The target is the YbjN domain-containing protein from Aurantiacibacter marinus.

Target sequence: MGMLALAAPFAANTAFAQTRSPDTIDPAEMLSALDAGSVDAALAVVTVNAVAQMDEAGNQFMTATVGNGLTFEIHFASCEQELSQACKAMYLIARWDAVSPDAQEQMEALANNFQMERPIVSTGFLPDGKPYLLRFVIADYGIQQGNVLSEFSNFIQNATDFHNLIGTEVPLNAAE

Starting binder: NAYELIDSFESREALAKRVFNFLAMVSYSHLFEAVRIAKETEDLEELKERMKELFEKVAEEFGEETLKQFEAIPN

Computed backbone of the complex, before any changes:
């Protein structure tokens, strides 16, 4: 639990915290690039928590928590600088536990139907069998803050719907 | 209830964030409306009234049970 240490050091920077208030976000603002720093304001609007993390290669990504407890990650691509900085694209991904073999056919049917009805996300299965939702966002010529908000909110809504459908349409005993 | 919770906020920033988190799960069009309202409204008591009006629209479109998601967001 390193969360108290992260909260405590930055409480002393009260003046800087007020410049990042989610209620002052400007949807018309142009972002010239995507990285953990540039998407932080939109994540503050749409999530209860978002934490920058580093993979083994030192590339930054974000883990974000939605108000209903779901989590998703933001990864950056086509980067001008090391460690996933100044990037021209990002992708959003949410993952669920693999279902039992007995429920796999229903899970595949659910994912396929979802893909057909919700074209702004991709569905699929990781090598370990975990179903996922994916959204790839391209910003080669920049992106407005309002579009980032729309991408995040639409992804969150689709992830919430997918989560609920899994719980309703896939046999609970094997998969939840 | 959600309307009483709105009235309990002591800062416009805290109220706006909770409203935004809620609407991000429900409807991005209502989220954008809430962002616009917060940007236009400096007074906390006026913001509360405008957010309650928005919640009436959300409840009418998605059902009153949807407002329970606002109450359920952890701090």
């Amino acid at each position: 639990m390193g969360m108290l240490a992260l909260a405590a050091p930055f409480a002393a920077n009260t003046a800087f915290a007020q410049t990042r208030s989610p209620d002052t976000i400007d949807p018309a603002e142009m972002l010239s690039a995507l990285d953990a720093g540039s998407v932080d304001a939109a994540l503050a609007v749409v999530t209860v928590n978002a934490v920058a993390q580093m993979d083994e290669a030192g590339n930054q990504f974000m883990t974000a928590t939605v108000g209903n407890g779901l989590t998703f990650e933001i990864h950056f691509a086509s980067c001008e600088q090391e460690l996933s900085q100044a990037c021209k694209a990002m992708y959003l991904i949410a993952r669920w536990d693999a279902v039992s073999p007995d429920a796999q056919e229903q899970m595949e049917a659910l994912a396929n139907n979802f893909q057909m009805e919700r074209p702004i996300v991709s569905t699929g299965f990781l090598p370990d069998g975990k179903p996922y939702l994916l959204r790839f966002v391209i910003a080669d010529y920049g992106i407005q803050q309002g579009n980032v908000l729309s991408e995040f909110s639409n992804f969150i809504q689709n992830a919430t719907d997918f989560h609920n459908l899994i719980g309703t349409e896939v046999p609970l005993n094997a998969a939840e | 209830n959600a309307y009483e919770l709105i009235d309990s906020f002591e800062s416009r920033e805290a109220l706006a964030k909770r409203v935004f988190n809620f609407l991000a799960m429900v409807s991005y069009s209502h989220l954008f409306e809430a962002v616009r309202i917060a940007k236009e409204t400096e007074d906390l008591e006026e913001l509360k009234e405008r957010m309650k009006e928005l919640f009436e629209k959300v409840a009418e479109e998605f059902g009153e049970e949807t407002l329970k998601q606002f109450e359920a967001i952890p701090n």

Every structure and every effect on binding below comes from a prediction model, so each is a plausible guess and none has been measured.

The first mutant, N21K, is predicted to bind much more weakly than the starting binder. N21, on the binder's second helix, hydrogen bonds to the backbone of target V45 and V48 and rests against T47 and V48. With lysine there, the model finds no reliable placement for the binder. A short amide can both donate and accept hydrogen bonds, which may suit this stretch of backbone in the starting design. The starting binder remains the incumbent.

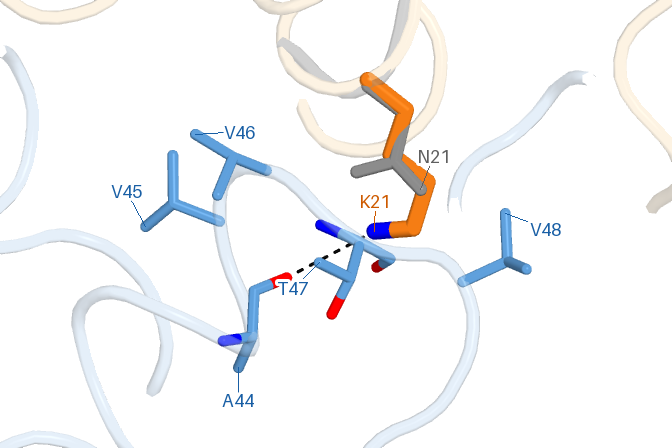
N21K beside target residues A44 to V48, with the old side chain in gray, the new one in orange and the target's residues in blue. Dashes in these pictures mark polar contacts in a single prediction; the text follows the consensus of the predictions, so the two can differ.

R12Q/F20I/K39P is expected to reduce affinity sharply. In the incumbent, binder R12 forms a salt bridge with target D23, binder F20 lies against target P22, D23 and V45, and binder K39 grazes the target's D23 to D26 stretch. The mutant has no dependable bound structure. Losing the charge pair could matter, as could putting a helix-breaking proline in the third helix, but the edits cannot be judged separately.

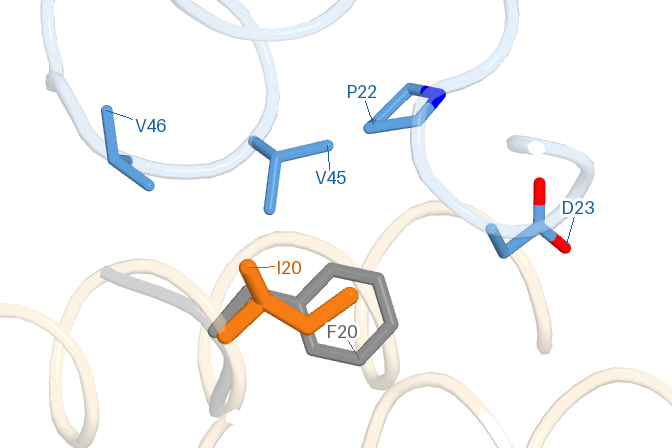
F20I near target P22, D23, V45 and V46, with the mutant laid onto the incumbent's pose.

With F20N alone, computed binding goes down. The asparagine still touches target V45 but gives up the ring's contacts with P22 and D23, and binder N21 loses its hydrogen bond to the backbone of target V45. A polar amide is probably a poor partner for the nonpolar proline and valine here.

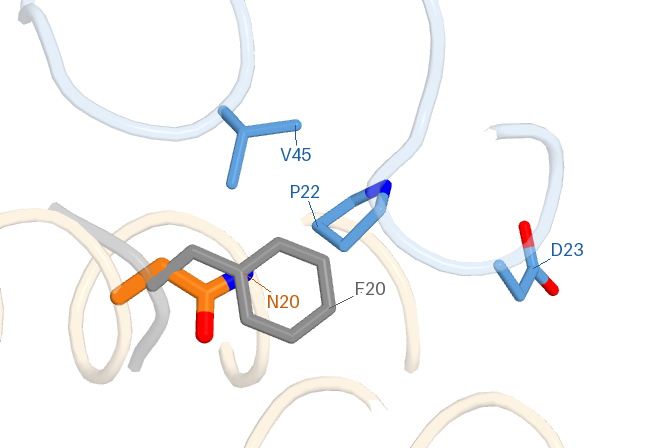
F20N with target P22, D23 and V45.

E13W is predicted to be very harmful. The glutamate, on the binder's second helix, sits against target S21, and the tryptophan does the same. The edit removes a negative charge and adds a large aromatic ring, but the contacts do not explain the loss.

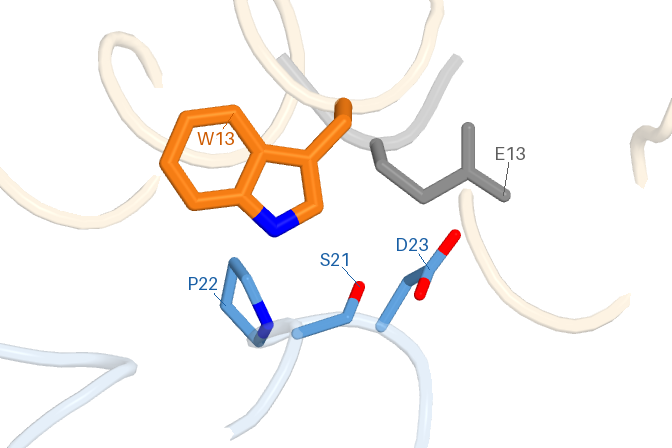
E13W with target S21, P22 and D23.

F20L/F32H leaves computed binding about the same. Binder L20 keeps only target P22 among the ring's former partners. On the third helix, binder F32 lay against target G146, L149 and S150, whereas H32 meets target P27 and A28 as the binder shifts position. Binder N21 also trades its hydrogen bond to the backbone of target V45 for one to S153. Gains and losses appear to cancel, and neither edit is kept.

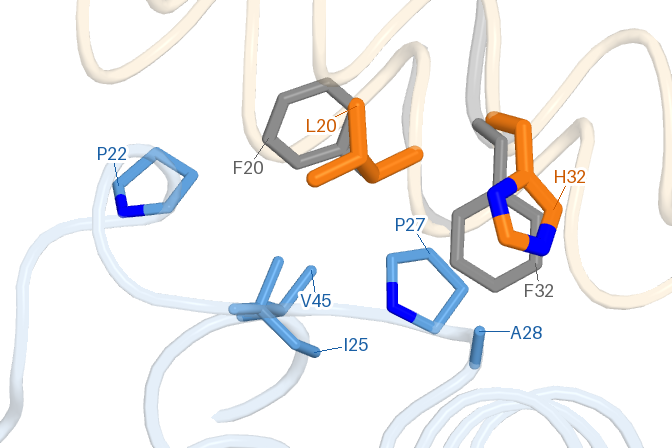
F20L/F32H among target P22, I25, P27, A28 and V45, with the old binder laid onto the new pose.

The mutant S27E/Y28K/L31D is predicted to bind far more weakly. In the incumbent, binder Y28 rests on target N154, the binder's loop residue S27 brushes target S153 and Q157, and binder L31 lightly touches target V45, V46 and S153. The model cannot dock the mutant with any certainty. Three new charges facing an uncharged surface may be costly to strip of water, particularly an aspartate near two valines.

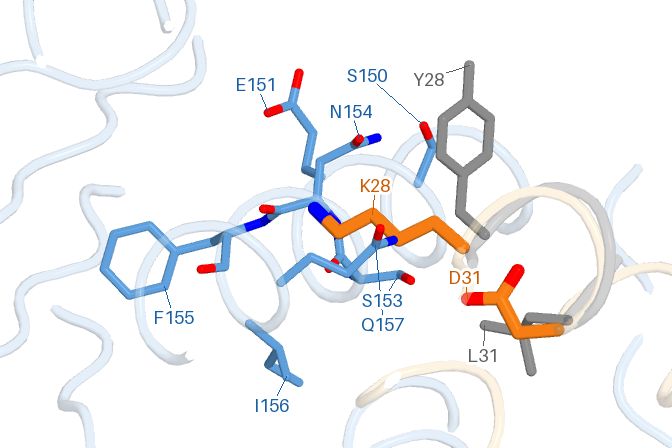
Y28K and L31D beside target residues S150 to Q157, with the mutant laid onto the incumbent's pose.

K39R is expected to enhance affinity. The lysine, on the binder's third helix, only skims target D23 to D26. Arginine hydrogen bonds to the backbone of target T24 and I25, and lies against D26 in a salt bridge. Its broad guanidinium group can engage several oxygens at once, which plausibly accounts for the gain. Elsewhere, binder E13 picks up target P22 and binder A38 picks up target D23. K39R becomes the incumbent.

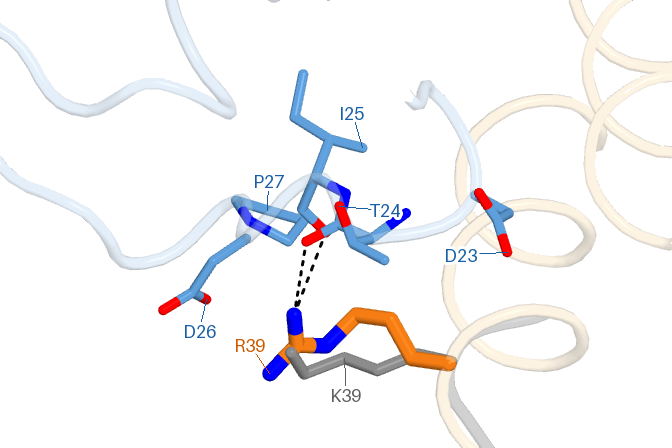
K39R with target D23, T24, I25, D26 and P27.

Computed binding goes down steeply with E13M/F20Y. Before the edits, binder E13 touches target S21 and P22, and binder F20 covers target P22, D23 and V45. Afterwards no trustworthy complex emerges. The tyrosine hydroxyl may lack room or a partner, but replacing E13 was already predicted to be harmful in E13W, so either edit could be responsible.

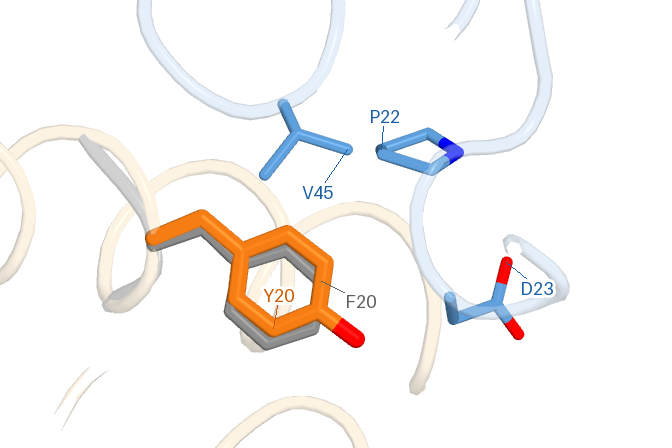
F20Y near target P22, D23 and V45, with the mutant laid onto the incumbent's pose.

N21K/Y28T/R39K is predicted to bind more tightly than the incumbent and takes its place. Binder Y28 had only glancing contact with the target helix carrying S150 to Q157. The smaller T28 settles against target S150 and S153 and hydrogen bonds to S153 and Q157, while the backbone of binder A24 gains a bond to target Q157. Binder K21 bonds to the backbone of target A44 and T47, which binder K17 releases. Returning to K39 surrenders the arginine's salt bridge and hydrogen bonds.

This mutant differs from the N21K single mutant only by Y28T, so the threonine is what turns a large predicted loss into a gain when K21 is present. Perhaps it lets the binder sit in a way that accommodates the longer lysine. An edit rejected in one background can deserve another try in a different one.

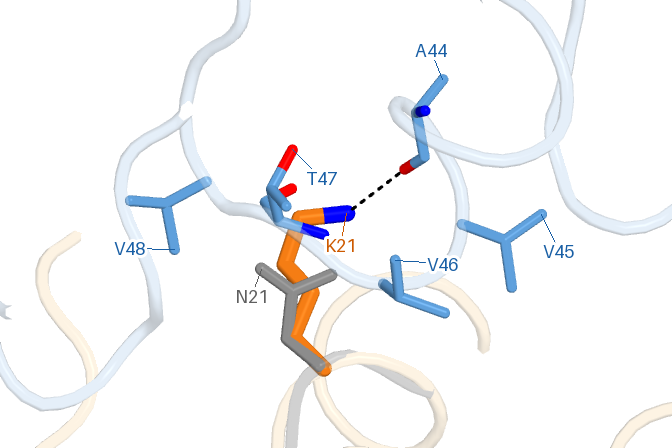
N21K with target A44, V45, V46, T47 and V48.

F20A/F62H is predicted to be helpful. Binder A20 retains only target P22, while binder A16 gains contact with that proline and binder K17 moves from it to target R20 and S21. Position 62, on the binder's fourth helix, has no lasting contact with the target before or after. Given the result for F20N, a small nonpolar side chain that favors a helix may suit position 20 better than a polar one, although the background has changed and an indirect effect of H62 is possible. Both edits enter the incumbent.

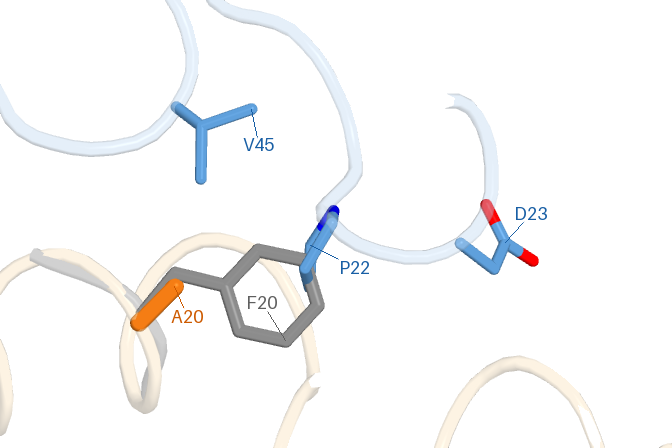
F20A with target P22, D23 and V45.

K21E/V26D/L31F is expected to reduce affinity greatly. In the incumbent, K21 donates hydrogen bonds to the backbone of target A44 and V45. Glutamate still touches target T47 and V48, but it cannot donate to carbonyl oxygens, and those bonds vanish. Binder position 26 stays at the fringe of target Q157. Binder F31 adds contacts with target V45, V46, L149 and S153, while binder A24 loses its backbone bond to target Q157. The extra packing seems unable to make up for the lost hydrogen bonds, and may itself disturb the fit.

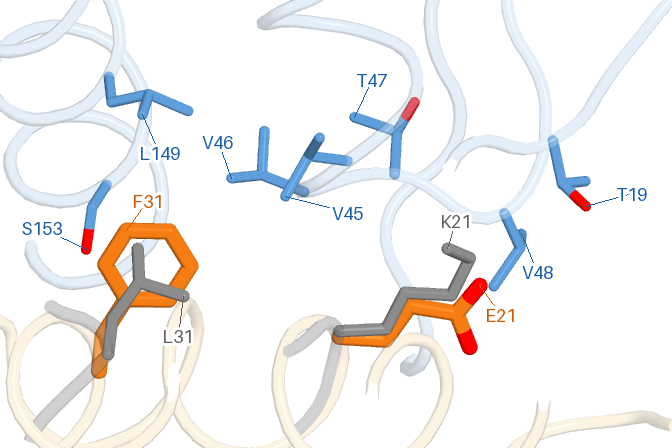
K21E and L31F with target T19, V45 to V48, L149 and S153.

For A24Y/M25V, computed binding falls a long way. Binder A24 sits against target V46 with its backbone bonded to target S153 and Q157, and binder M25 reaches across target V66, G67, N68 and I156. The mutant yields no convincing bound arrangement. Tyrosine is probably too large for so close an approach, and the short, branched valine is unlikely to match methionine's reach.

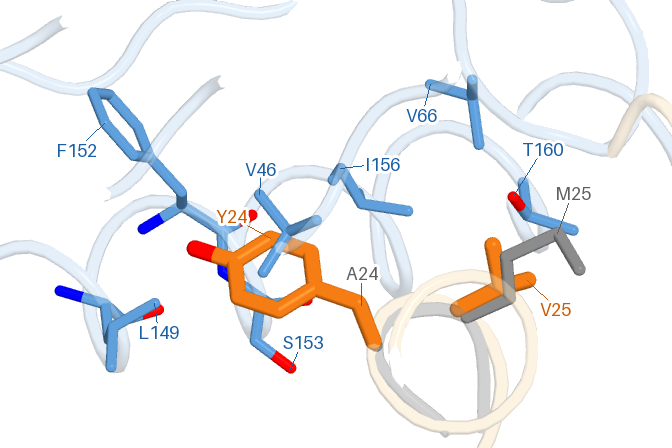
A24Y/M25V near target V46, V66, L149, F152, S153 and I156, with the mutant laid onto the incumbent's pose.

R12M/V26F/K39S is predicted to be strongly harmful. Binder R12 forms a salt bridge with target D23, and in this incumbent binder K39 also lies against D23 and hydrogen bonds to the backbone of target D23 and I25. Neither M12 nor S39 keeps a steady hold on the target, and binder F26 only grazes target Q157, as the valine did. Removing two positive side chains from this acidic region is the likeliest cause, though their shares are unknown.

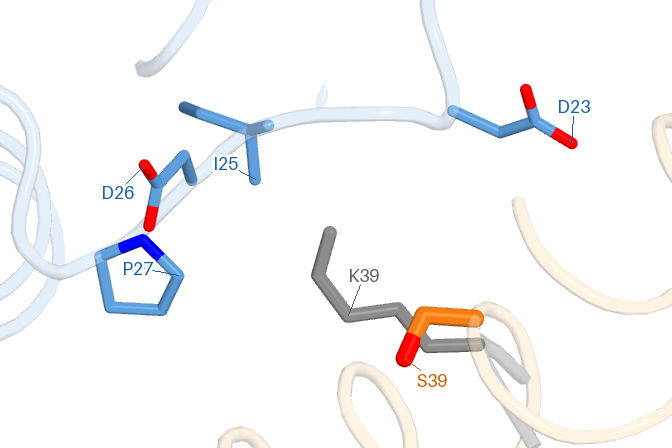
K39S with target D23, I25, D26 and P27.

A24Y on its own gives a mutant predicted to bind much more weakly. The alanine fits against target V46 and lets the binder's backbone reach target S153 and Q157, whereas with tyrosine the model cannot settle on a complex. This edit is thus enough for a large predicted loss even with binder M25 intact, which supports the idea that position 24 has little spare room. The effect of M25V alone remains unknown.

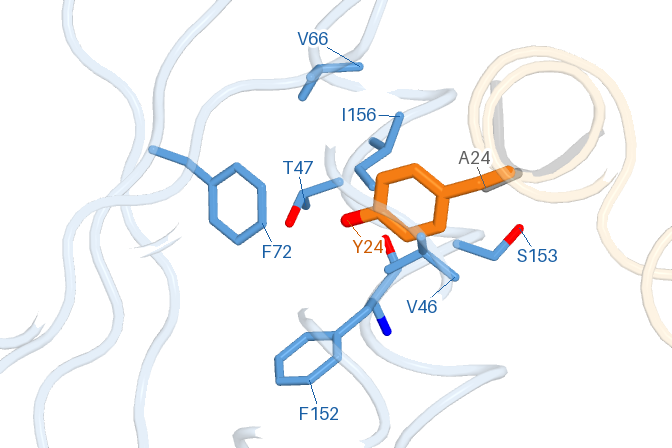
A24Y among target V46, T47, V66, F72, F152, S153 and I156, with the mutant laid onto the incumbent's pose.

V26Y/T28Q/K39I is expected to reduce affinity by a wide margin. Binder V26 hardly meets the target, but binder T28 hydrogen bonds to target S153 and Q157, and binder K39 to the backbone of target D23 and I25. The mutant's placement is too uncertain to show new contacts. Glutamine may be too long to reproduce the threonine's bonds, and an isoleucine side chain cannot form any. The incumbent stays.

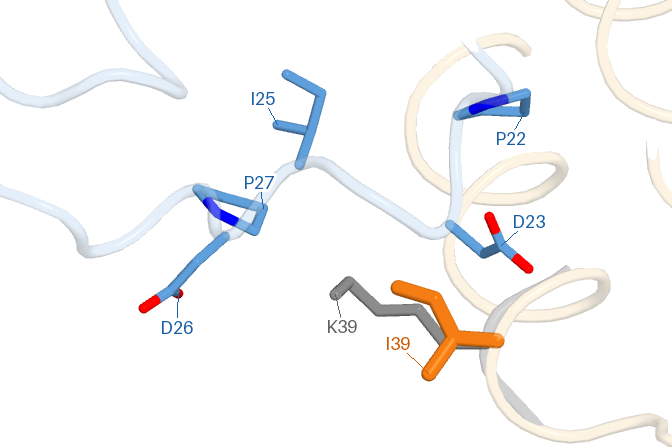
K39I near target P22, D23, I25, D26 and P27, with the mutant laid onto the incumbent's pose.

The best design overall carries F20A/N21K/Y28T/F62H relative to the starting binder. It is predicted to bind far more tightly than the start, and its interface is modelled with confidence.

Final binder: NAYELIDSFESREALAKRVAKFLAMVSTSHLFEAVRIAKETEDLEELKERMKELFEKVAEEHGEETLKQFEAIPN

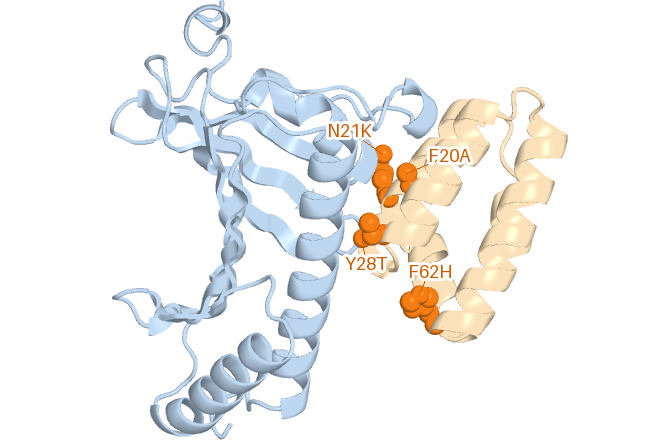
The whole final complex, with the target in pale blue, the binder in pale orange and the side chains that differ from the start as orange spheres.

Against this target, the predictions favor a binder whose second and third helices carry the interface with compact side chains at its center. Alanine at binder position 24 fits against target V46, and threonine at 28 offers a short hydrogen-bonding group to target S153 and Q157. Binder position 21 favors a donor to the target backbone around A44 to V48, with lysine favored only alongside T28. Alanine at binder position 20, tested together with H62, suffices beside target P22. The binder's hydrophobic M25 and F32 cover the target patches around V66 and L149, although neither was edited alone.

The predictions also favor positive side chains at binder positions 12 and 39, facing target D23 and D26. Arginine at 39 outperformed lysine in the starting background and is untested in the final one. They disfavor a bulky ring at 24, tryptophan at 13 and asparagine at 20. On the less direct evidence of combined edits, they also disfavor acidic residues at 21 or 31 and the loss of positive charge at 12 and 39.